User: What surface does this nanobody cover on its target, an Hpt domain-containing protein from Fibrobacter?

Target: MEQEKWDRLSREGVDVESALERLMGNCSLLERFLNKFAADRSIYEQLVKSLAEKDVKGALAASHSLKGMTANLSMLKLSELFARQVAFFRADRFEEALAMMPEIDAEYRRILTLIEELQG

Starting nanobody: QVQLQESGGGLVQAGGSLRLSCAASGYTSSRSIFGWYRQAPGKEREFVAAIYNTRWPGYADSVKGRFTISRDNAKNTVYLQMNSLKPEDTAVYYCAAFLLRSSDSYLYWGQGTQVTVSS

Computed backbone of the complex, before any changes:
Amino acid sequence: MEQEKWDRLSREGVDVESALERLMGNCSLLERFLNKFAADRSIYEQLVKSLAEKDVKGALAASHSLKGMTANLSMLKLSELFARQVAFFRADRFEEALAMMPEIDAEYRRILTLIEELQG
Amino acid sequence: QVQLQESGGGLVQAGGSLRLSCAASGYTSSRSIFGWYRQAPGKEREFVAAIYNTRWPGYADSVKGRFTISRDNAKNTVYLQMNSLKPEDTAVYYCAAFLLRSSDSYLYWGQGTQVTVSS
Repeated sequence: MEQEKWDRLSREGVDVESALERLMGNCSLLERFLNKFAADRSIYEQLVKSLAEKDVKGALAASHSLKGMTANLSMLKLSELFARQVAFFRADRFEEALAMMPEIDAEYRRILTLIEELQG
Repeated sequence: QVQLQESGGGLVQAGGSLRLSCAASGYTSSRSIFGWYRQAPGKEREFVAAIYNTRWPGYADSVKGRFTISRDNAKNTVYLQMNSLKPEDTAVYYCAAFLLRSSDSYLYWGQGTQVTVSS
């Protein structure tokens, strides 16, 4: 990935420096993880399904997995949102966790679009 | 299907206020989440505020303390009270209905209403 693409990710809220540090400076591996995250929406789809079915345990599991994935990739805003959503689920505040979904969905799609635009 | 019609946009001086309304028609439920997004020229559409039921509002950081979202379930209408408006708030504001269905989400959009804040 060209330096210009890394710079754009940093401007758009992905802490590339921190993510690369965790990957021992392996830029190719970070790029593969970002692309995999954008291509595999199955955990996000499971979150949506669990919320629609009022499956609190399923929603928490999916949200917690997304928190971990986005934190490992240093997607700062998205990981913060999932961390808050997980906290609501753990506090038995299902409606507050559900009410976060428009904000979460907007940031999730923004990040996916950003990654997809950089794949060219 | 959900249909959304915004109203209340216009031209206002910095520091002023506007109240946007969004009338929803068609299928809606108490489980629908309603929101406001905005799009300035040359920028991507961004989240502004959302409300679940009448009790659970949420806001983007850039509007916290200045904007208030509310919902009247009897009228099937969502409101955005915008106070202390800044030129940076200039955008087309879209009402949105966020519906969760099975393993996917639907985001229904209104046609948008222009808000212009002059300095």

Expert: It covers a helical face, mainly the target's Glu95 to Arg109, where Leu98, Ala99 and Pro102 lie among charged side chains, and it reaches across to Val48 and Lys49. All structures and binding outcomes here are computed, and none is measured. Numbering runs sequentially along each chain and follows no antibody scheme.

User: The starting nanobody is the running best. What happens with phenylalanine in place of its Tyr52 and histidine in place of Ser103?

Expert: The pair is predicted to weaken binding greatly. Tyr52, in CDR2, rests against the target's Glu95, Leu98 and Ala99, while Ser103, in CDR3, only grazes the surface. The variant has no reliable modelled placement, and neither replacement can be singled out.

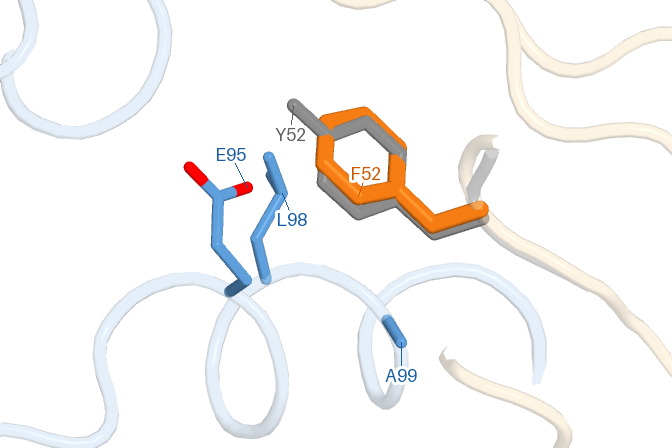
Phenylalanine in place of Tyr52 near target Glu95, Leu98 and Ala99, with the old side chain gray, the new one orange and target residues blue. Throughout, dashed lines are the polar contacts of just the one model drawn; some don't hold up in repeat predictions, and the text doesn't count them.

User: What about tryptophan in place of Ser102 and glutamine in place of Ser105?

Expert: These CDR3 replacements are predicted to be tolerated, leaving the running best unchanged. Tryptophan leans on target Lys49 where serine makes a backbone hydrogen bond. Glutamine drops the hydrogen bond to target Arg109, and binder Leu100 leaves target Val48. Binder Tyr106 gains hydrogen bonds to target Asp105 and Arg109, which may compensate.

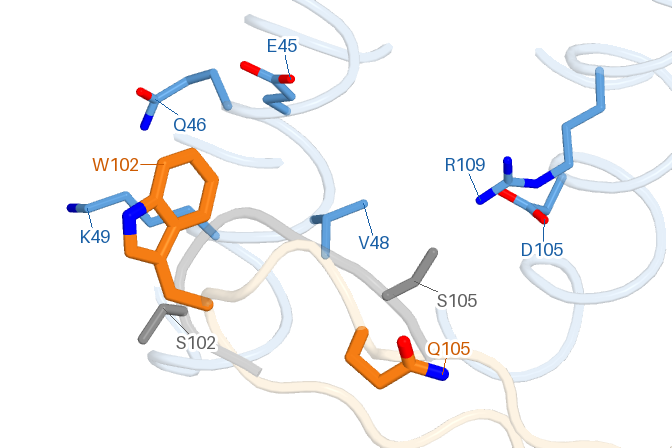
Tryptophan in place of Ser102 and glutamine in place of Ser105, with target Val48, Lys49, Asp105 and Arg109.

User: And arginine in place of Tyr52?

Expert: It is predicted to be severely damaging. No dependable bound arrangement emerges. A flexible, charged chain probably covers target Leu98 and Ala99 less well than a flat ring does.

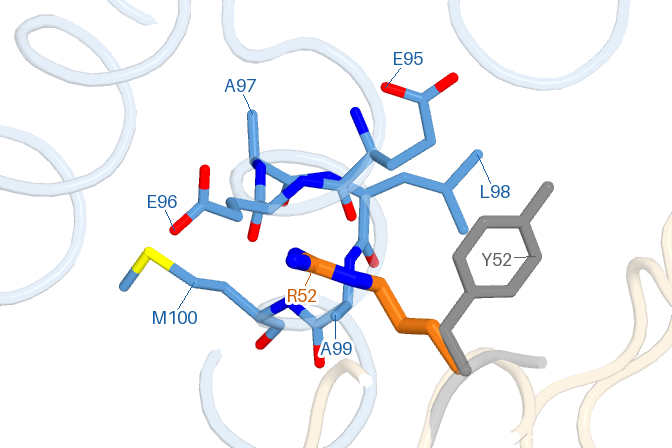
Arginine in place of Tyr52, overlaid on the earlier pose beside target Glu95, Leu98 and Ala99.

User: How does threonine in place of Ile33 fare?

Expert: Predicted binding weakens sharply. Ile33, in CDR1, sits against target Leu98 and Pro102, and the variant cannot be placed with confidence. Threonine is smaller and more polar, which plausibly suits that greasy patch poorly.

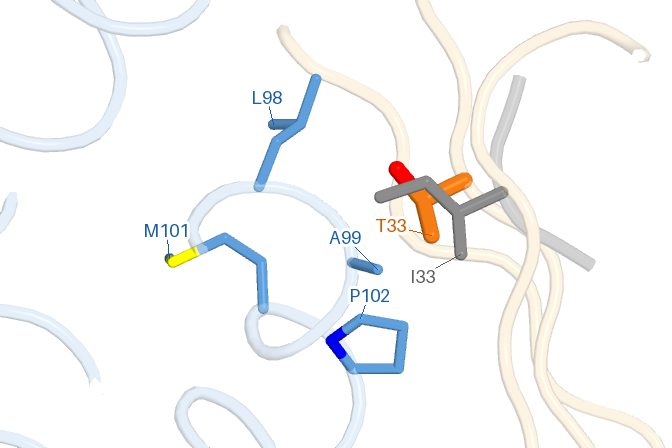
Threonine in place of Ile33, near target Leu98 and Pro102.

User: What does threonine in place of Arg101 do?

Expert: This step is predicted to be highly damaging. Arg101, in CDR3, has no lasting contact with the target, yet the variant lacks a convincing pose. The contacts do not explain this result.

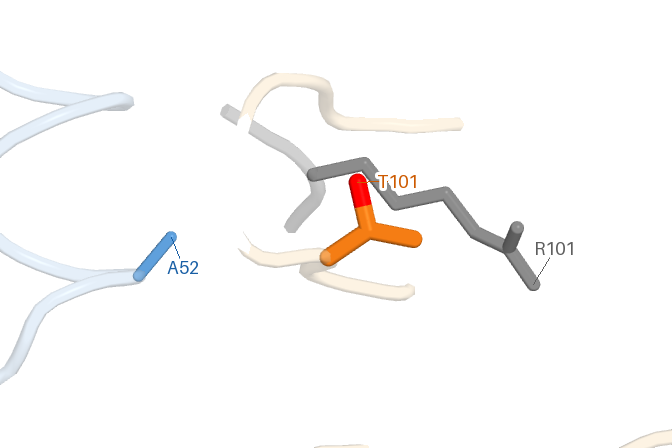
Threonine in place of Arg101, with target Ala52.

User: What about lysine in place of Tyr52?

Expert: Lysine is predicted to weaken binding greatly. As with arginine, the complex becomes uncertain, suggesting that a positive charge near target Glu95 cannot substitute for the ring's packing.

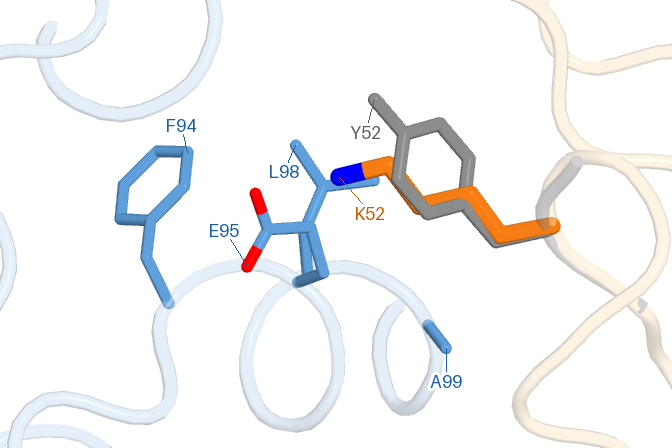
Lysine in place of Tyr52, laid onto the earlier pose by target Glu95, Leu98 and Ala99.

User: And leucine in place of Tyr52 with glutamate in place of Ser105?

Expert: Together they are predicted to be very damaging. The original residues touch the target's Leu98 patch and Arg109 respectively, while the variant finds no reliable position. Leucine may fit poorly, or target Asp105 may repel glutamate; this step cannot separate the two.

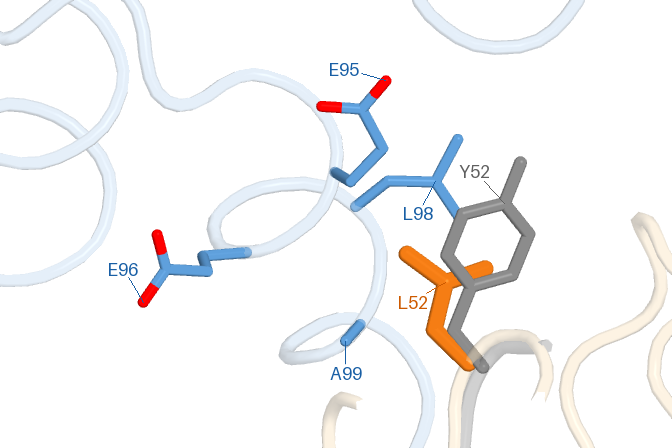
Leucine in place of Tyr52, superimposed on the earlier pose with target Glu95, Leu98 and Ala99.

User: What comes of arginine in place of Phe98 and phenylalanine in place of Ser103?

Expert: Binding is predicted to weaken drastically, so the starting design remains the running best. Phe98, in CDR3, lies against target Met101, Pro102 and Asp105. Burying a charge there could be costly, but with two replacements and no trustworthy pose, the cause stays open.

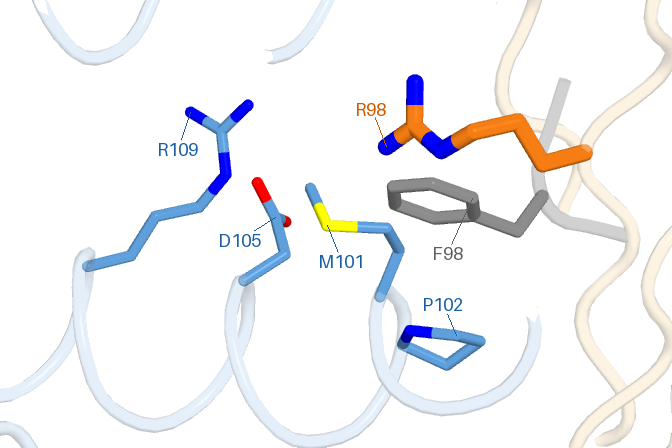
Arginine in place of Phe98, overlaid on the earlier pose near target Met101, Pro102 and Asp105.

User: What about tyrosine in place of Trp56 and glycine in place of Ser103?

Expert: This pair is predicted to strengthen binding and becomes the running best. Tyrosine, in CDR2, keeps tryptophan's contacts with target Glu95 and Glu96, and glycine, like serine, only brushes target Glu45, Val48 and Lys49. Binder Ser102 loses its backbone hydrogen bond to target Lys49, so the contacts offer no clear reason for the gain.

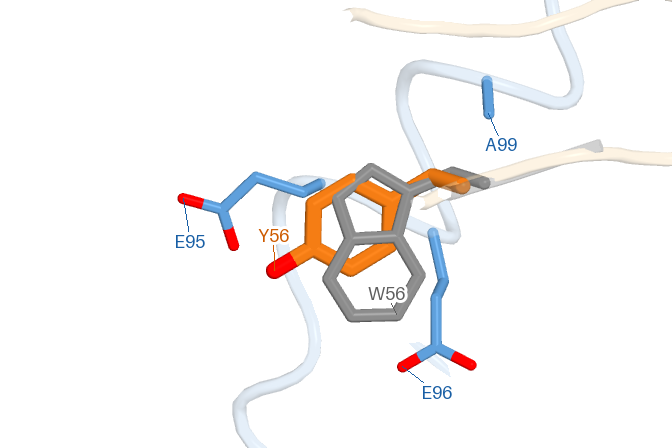
Tyrosine in place of Trp56, beside target Glu95 and Glu96.

User: From there, how do threonine in place of Ser32 and arginine in place of Ser105 fare?

Expert: They are predicted to be advantageous, and both carry forward. Neither residue at CDR1 position 32 holds a steady contact. Ser105 hydrogen-bonds to target Asp105 and Arg109 in this background; arginine lies against both and forms a salt bridge with Asp105, despite Arg109's like charge. Binder Arg31 also gains a hydrogen bond to the backbone of target Ala52, and binder Leu100 meets target Leu51. The bridge may help, though this step does not isolate it.

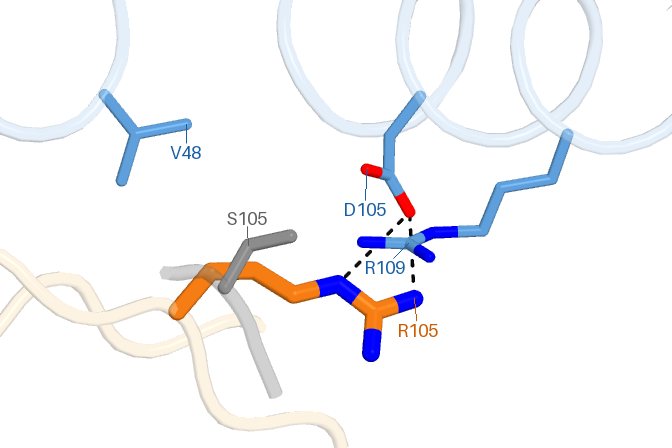
Arginine in place of Ser105, with target Val48, Asp105 and Arg109.

User: And asparagine in place of Gly58?

Expert: Predicted binding strengthens, making this the running best. Glycine has no steady contact from this CDR2 position, whereas asparagine reaches target Met100 and hydrogen-bonds to target Glu103. It appears to fill unused space with a suitable polar group.

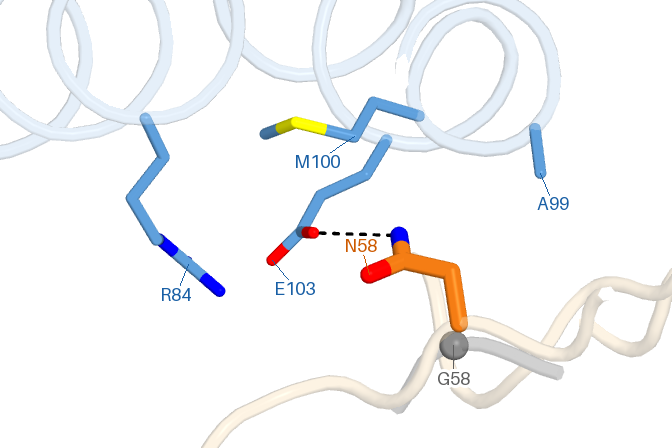
Asparagine in place of Gly58, near target Met100 and Glu103.

User: What does lysine in place of Arg105 do?

Expert: It is predicted to weaken binding, so arginine stays. Lysine keeps the charge but loses the packing and the salt bridge to target Asp105, and binder Asn58 slips off target Met100. Arginine's longer reach and broad, flat tip probably matter.

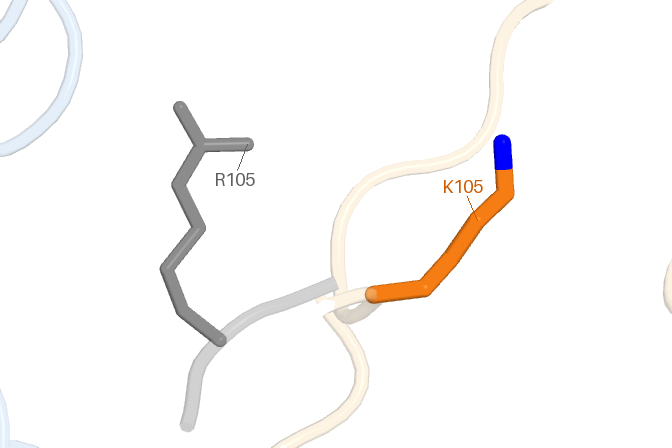
Lysine in place of Arg105, with the old binder laid onto the new pose and no target residue near enough to draw.

User: On this running best, what about arginine in place of Tyr52 and glutamate in place of Gly103?

Expert: The combination is predicted to be severely damaging. Arginine retains tyrosine's contacts and even adds a salt bridge to target Glu95, while the new glutamate loses glycine's faint contacts around target Val48. Either could be responsible, although arginine alone also fares badly in the starting design. An extra salt bridge does not guarantee a gain.

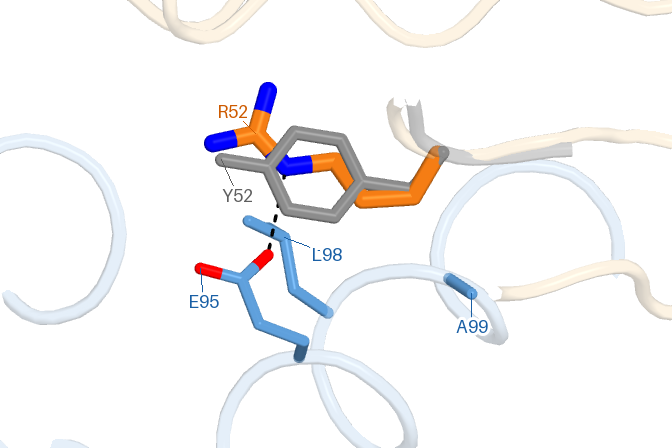
Arginine in place of Tyr52, beside target Glu95, Leu98 and Ala99.

User: How about valine in place of Asn58 and tyrosine in place of Arg105?

Expert: That step is predicted to weaken binding. Valine touches target Ala99 instead of Met100 and Glu103. Tyrosine contacts target Val48 and hydrogen-bonds to target Asp105 and Arg109, but cannot form a salt bridge. The new contacts apparently fail to repay those lost.

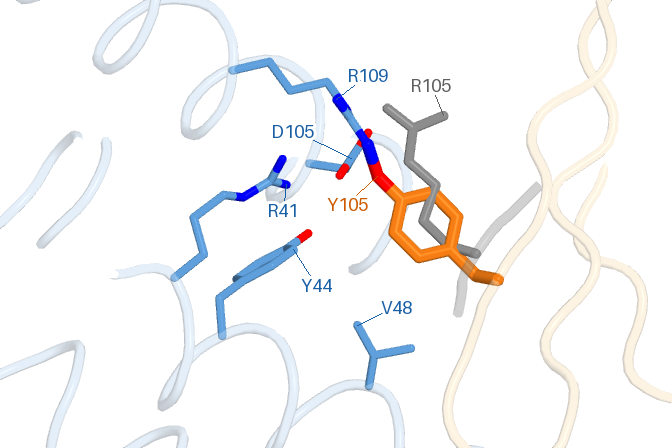
Tyrosine in place of Arg105, with target Val48, Asp105 and Arg109.

User: And phenylalanine in place of Tyr56 with lysine in place of Leu100?

Expert: Much weaker binding is predicted. Phenylalanine still meets target Glu95 and Glu96. In CDR3, leucine covers target Leu51 and Ala52, but lysine keeps only Ala52, and binder Arg105 loses its salt bridge. A charge at this nonpolar spot may unsettle the loop, though the missing tyrosine hydroxyl could also count.

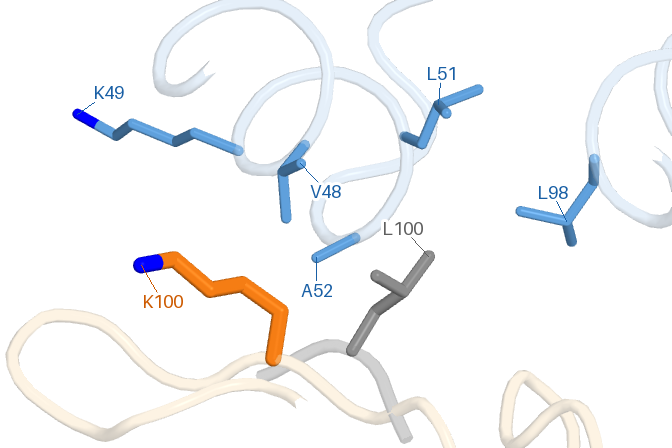
Lysine in place of Leu100, near target Val48, Leu51 and Ala52.

User: What happens with valine in place of Ile33 and isoleucine in place of Asn58?

Expert: They are predicted to be strongly damaging. Valine keeps target Leu98 and Pro102 and adds Ala99; isoleucine touches target Phe88, Ala99 and Met100 but gives up the hydrogen bond to Glu103. Binder Phe47 and Ala50 both come off target Pro102, suggesting that the added contacts disturb the central fit.

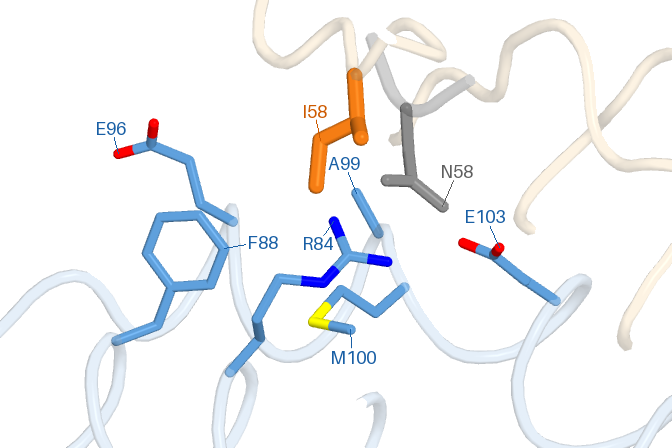
Isoleucine in place of Asn58, with target Phe88, Ala99, Met100 and Glu103.

User: What about tyrosine in place of Phe98?

Expert: It is predicted to be tolerated, with no clear gain, so phenylalanine stays. Either ring lies against target Met101, Pro102 and Asp105, although with tyrosine binder Arg105 no longer nestles against that aspartate. The hydroxyl seems to fit without adding much.

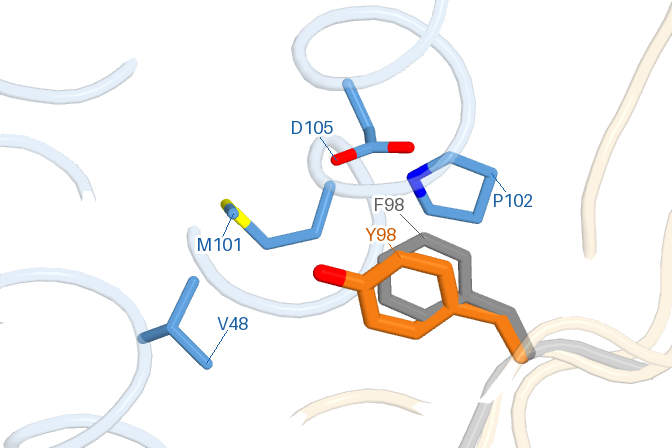
Tyrosine in place of Phe98, beside target Met101, Pro102 and Asp105.

User: And lysine in place of Arg31 with aspartate in place of Asn58?

Expert: Binding is predicted to weaken, and neither is kept. Lysine, in CDR1, preserves the hydrogen bond to target Ala52 but loses contact with target Lys54. Aspartate still touches target Met100, yet trades the hydrogen bond with target Glu103 for a close like charge, a plausible penalty.

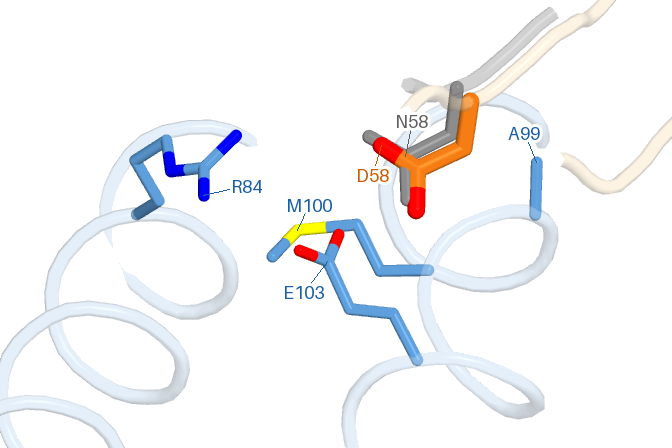
Aspartate in place of Asn58, near target Met100 and Glu103.

User: Which design comes out best overall?

Expert: The nanobody carrying Thr32, Tyr56, Asn58, Gly103 and Arg105 does. It is predicted to bind far more strongly than the start, with a confidently modelled interface.

Its sequence: QVQLQESGGGLVQAGGSLRLSCAASGYTSSRTIFGWYRQAPGKEREFVAAIYNTRYPNYADSVKGRFTISRDNAKNTVYLQMNSLKPEDTAVYYCAAFLLRSGDRYLYWGQGTQVTVSS

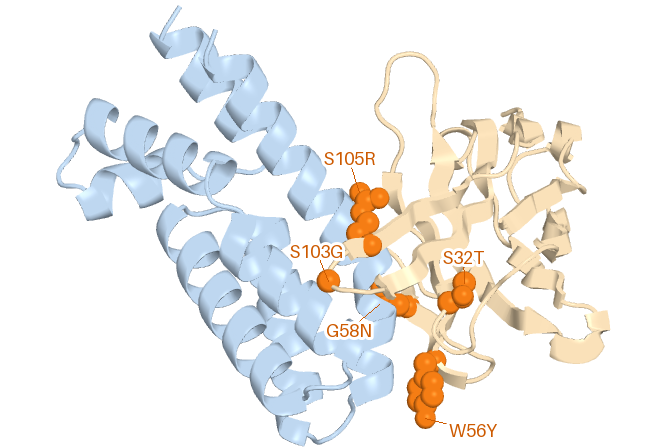
The whole final complex, with the target pale blue, the binder pale orange and side chains that differ from the start as orange spheres.

User: What does this target want from a binder?

Expert: The predictions favor nonpolar and aromatic cover over target Leu98, Ala99 and Pro102. The binder supplies it with Ile33, Phe47, Ala50, Tyr52 and phenylalanine or tyrosine at 98, while its Tyr37 hydrogen-bonds to that proline's backbone. Around this core, they favor binder Asn58 as a hydrogen-bond partner for target Glu103, binder Arg105 reaching target Asp105, and binder Leu100 against target Leu51 and Ala52. The binder's Tyr56, Gly103 and Thr32 have support only from paired replacements.

They argue against a positive charge at binder position 52, threonine at 33 or 101, and lysine at 105. Less certainly, because those replacements come in pairs, they also disfavor a positive charge at 98 or 100 and an acidic or branched nonpolar side chain at 58.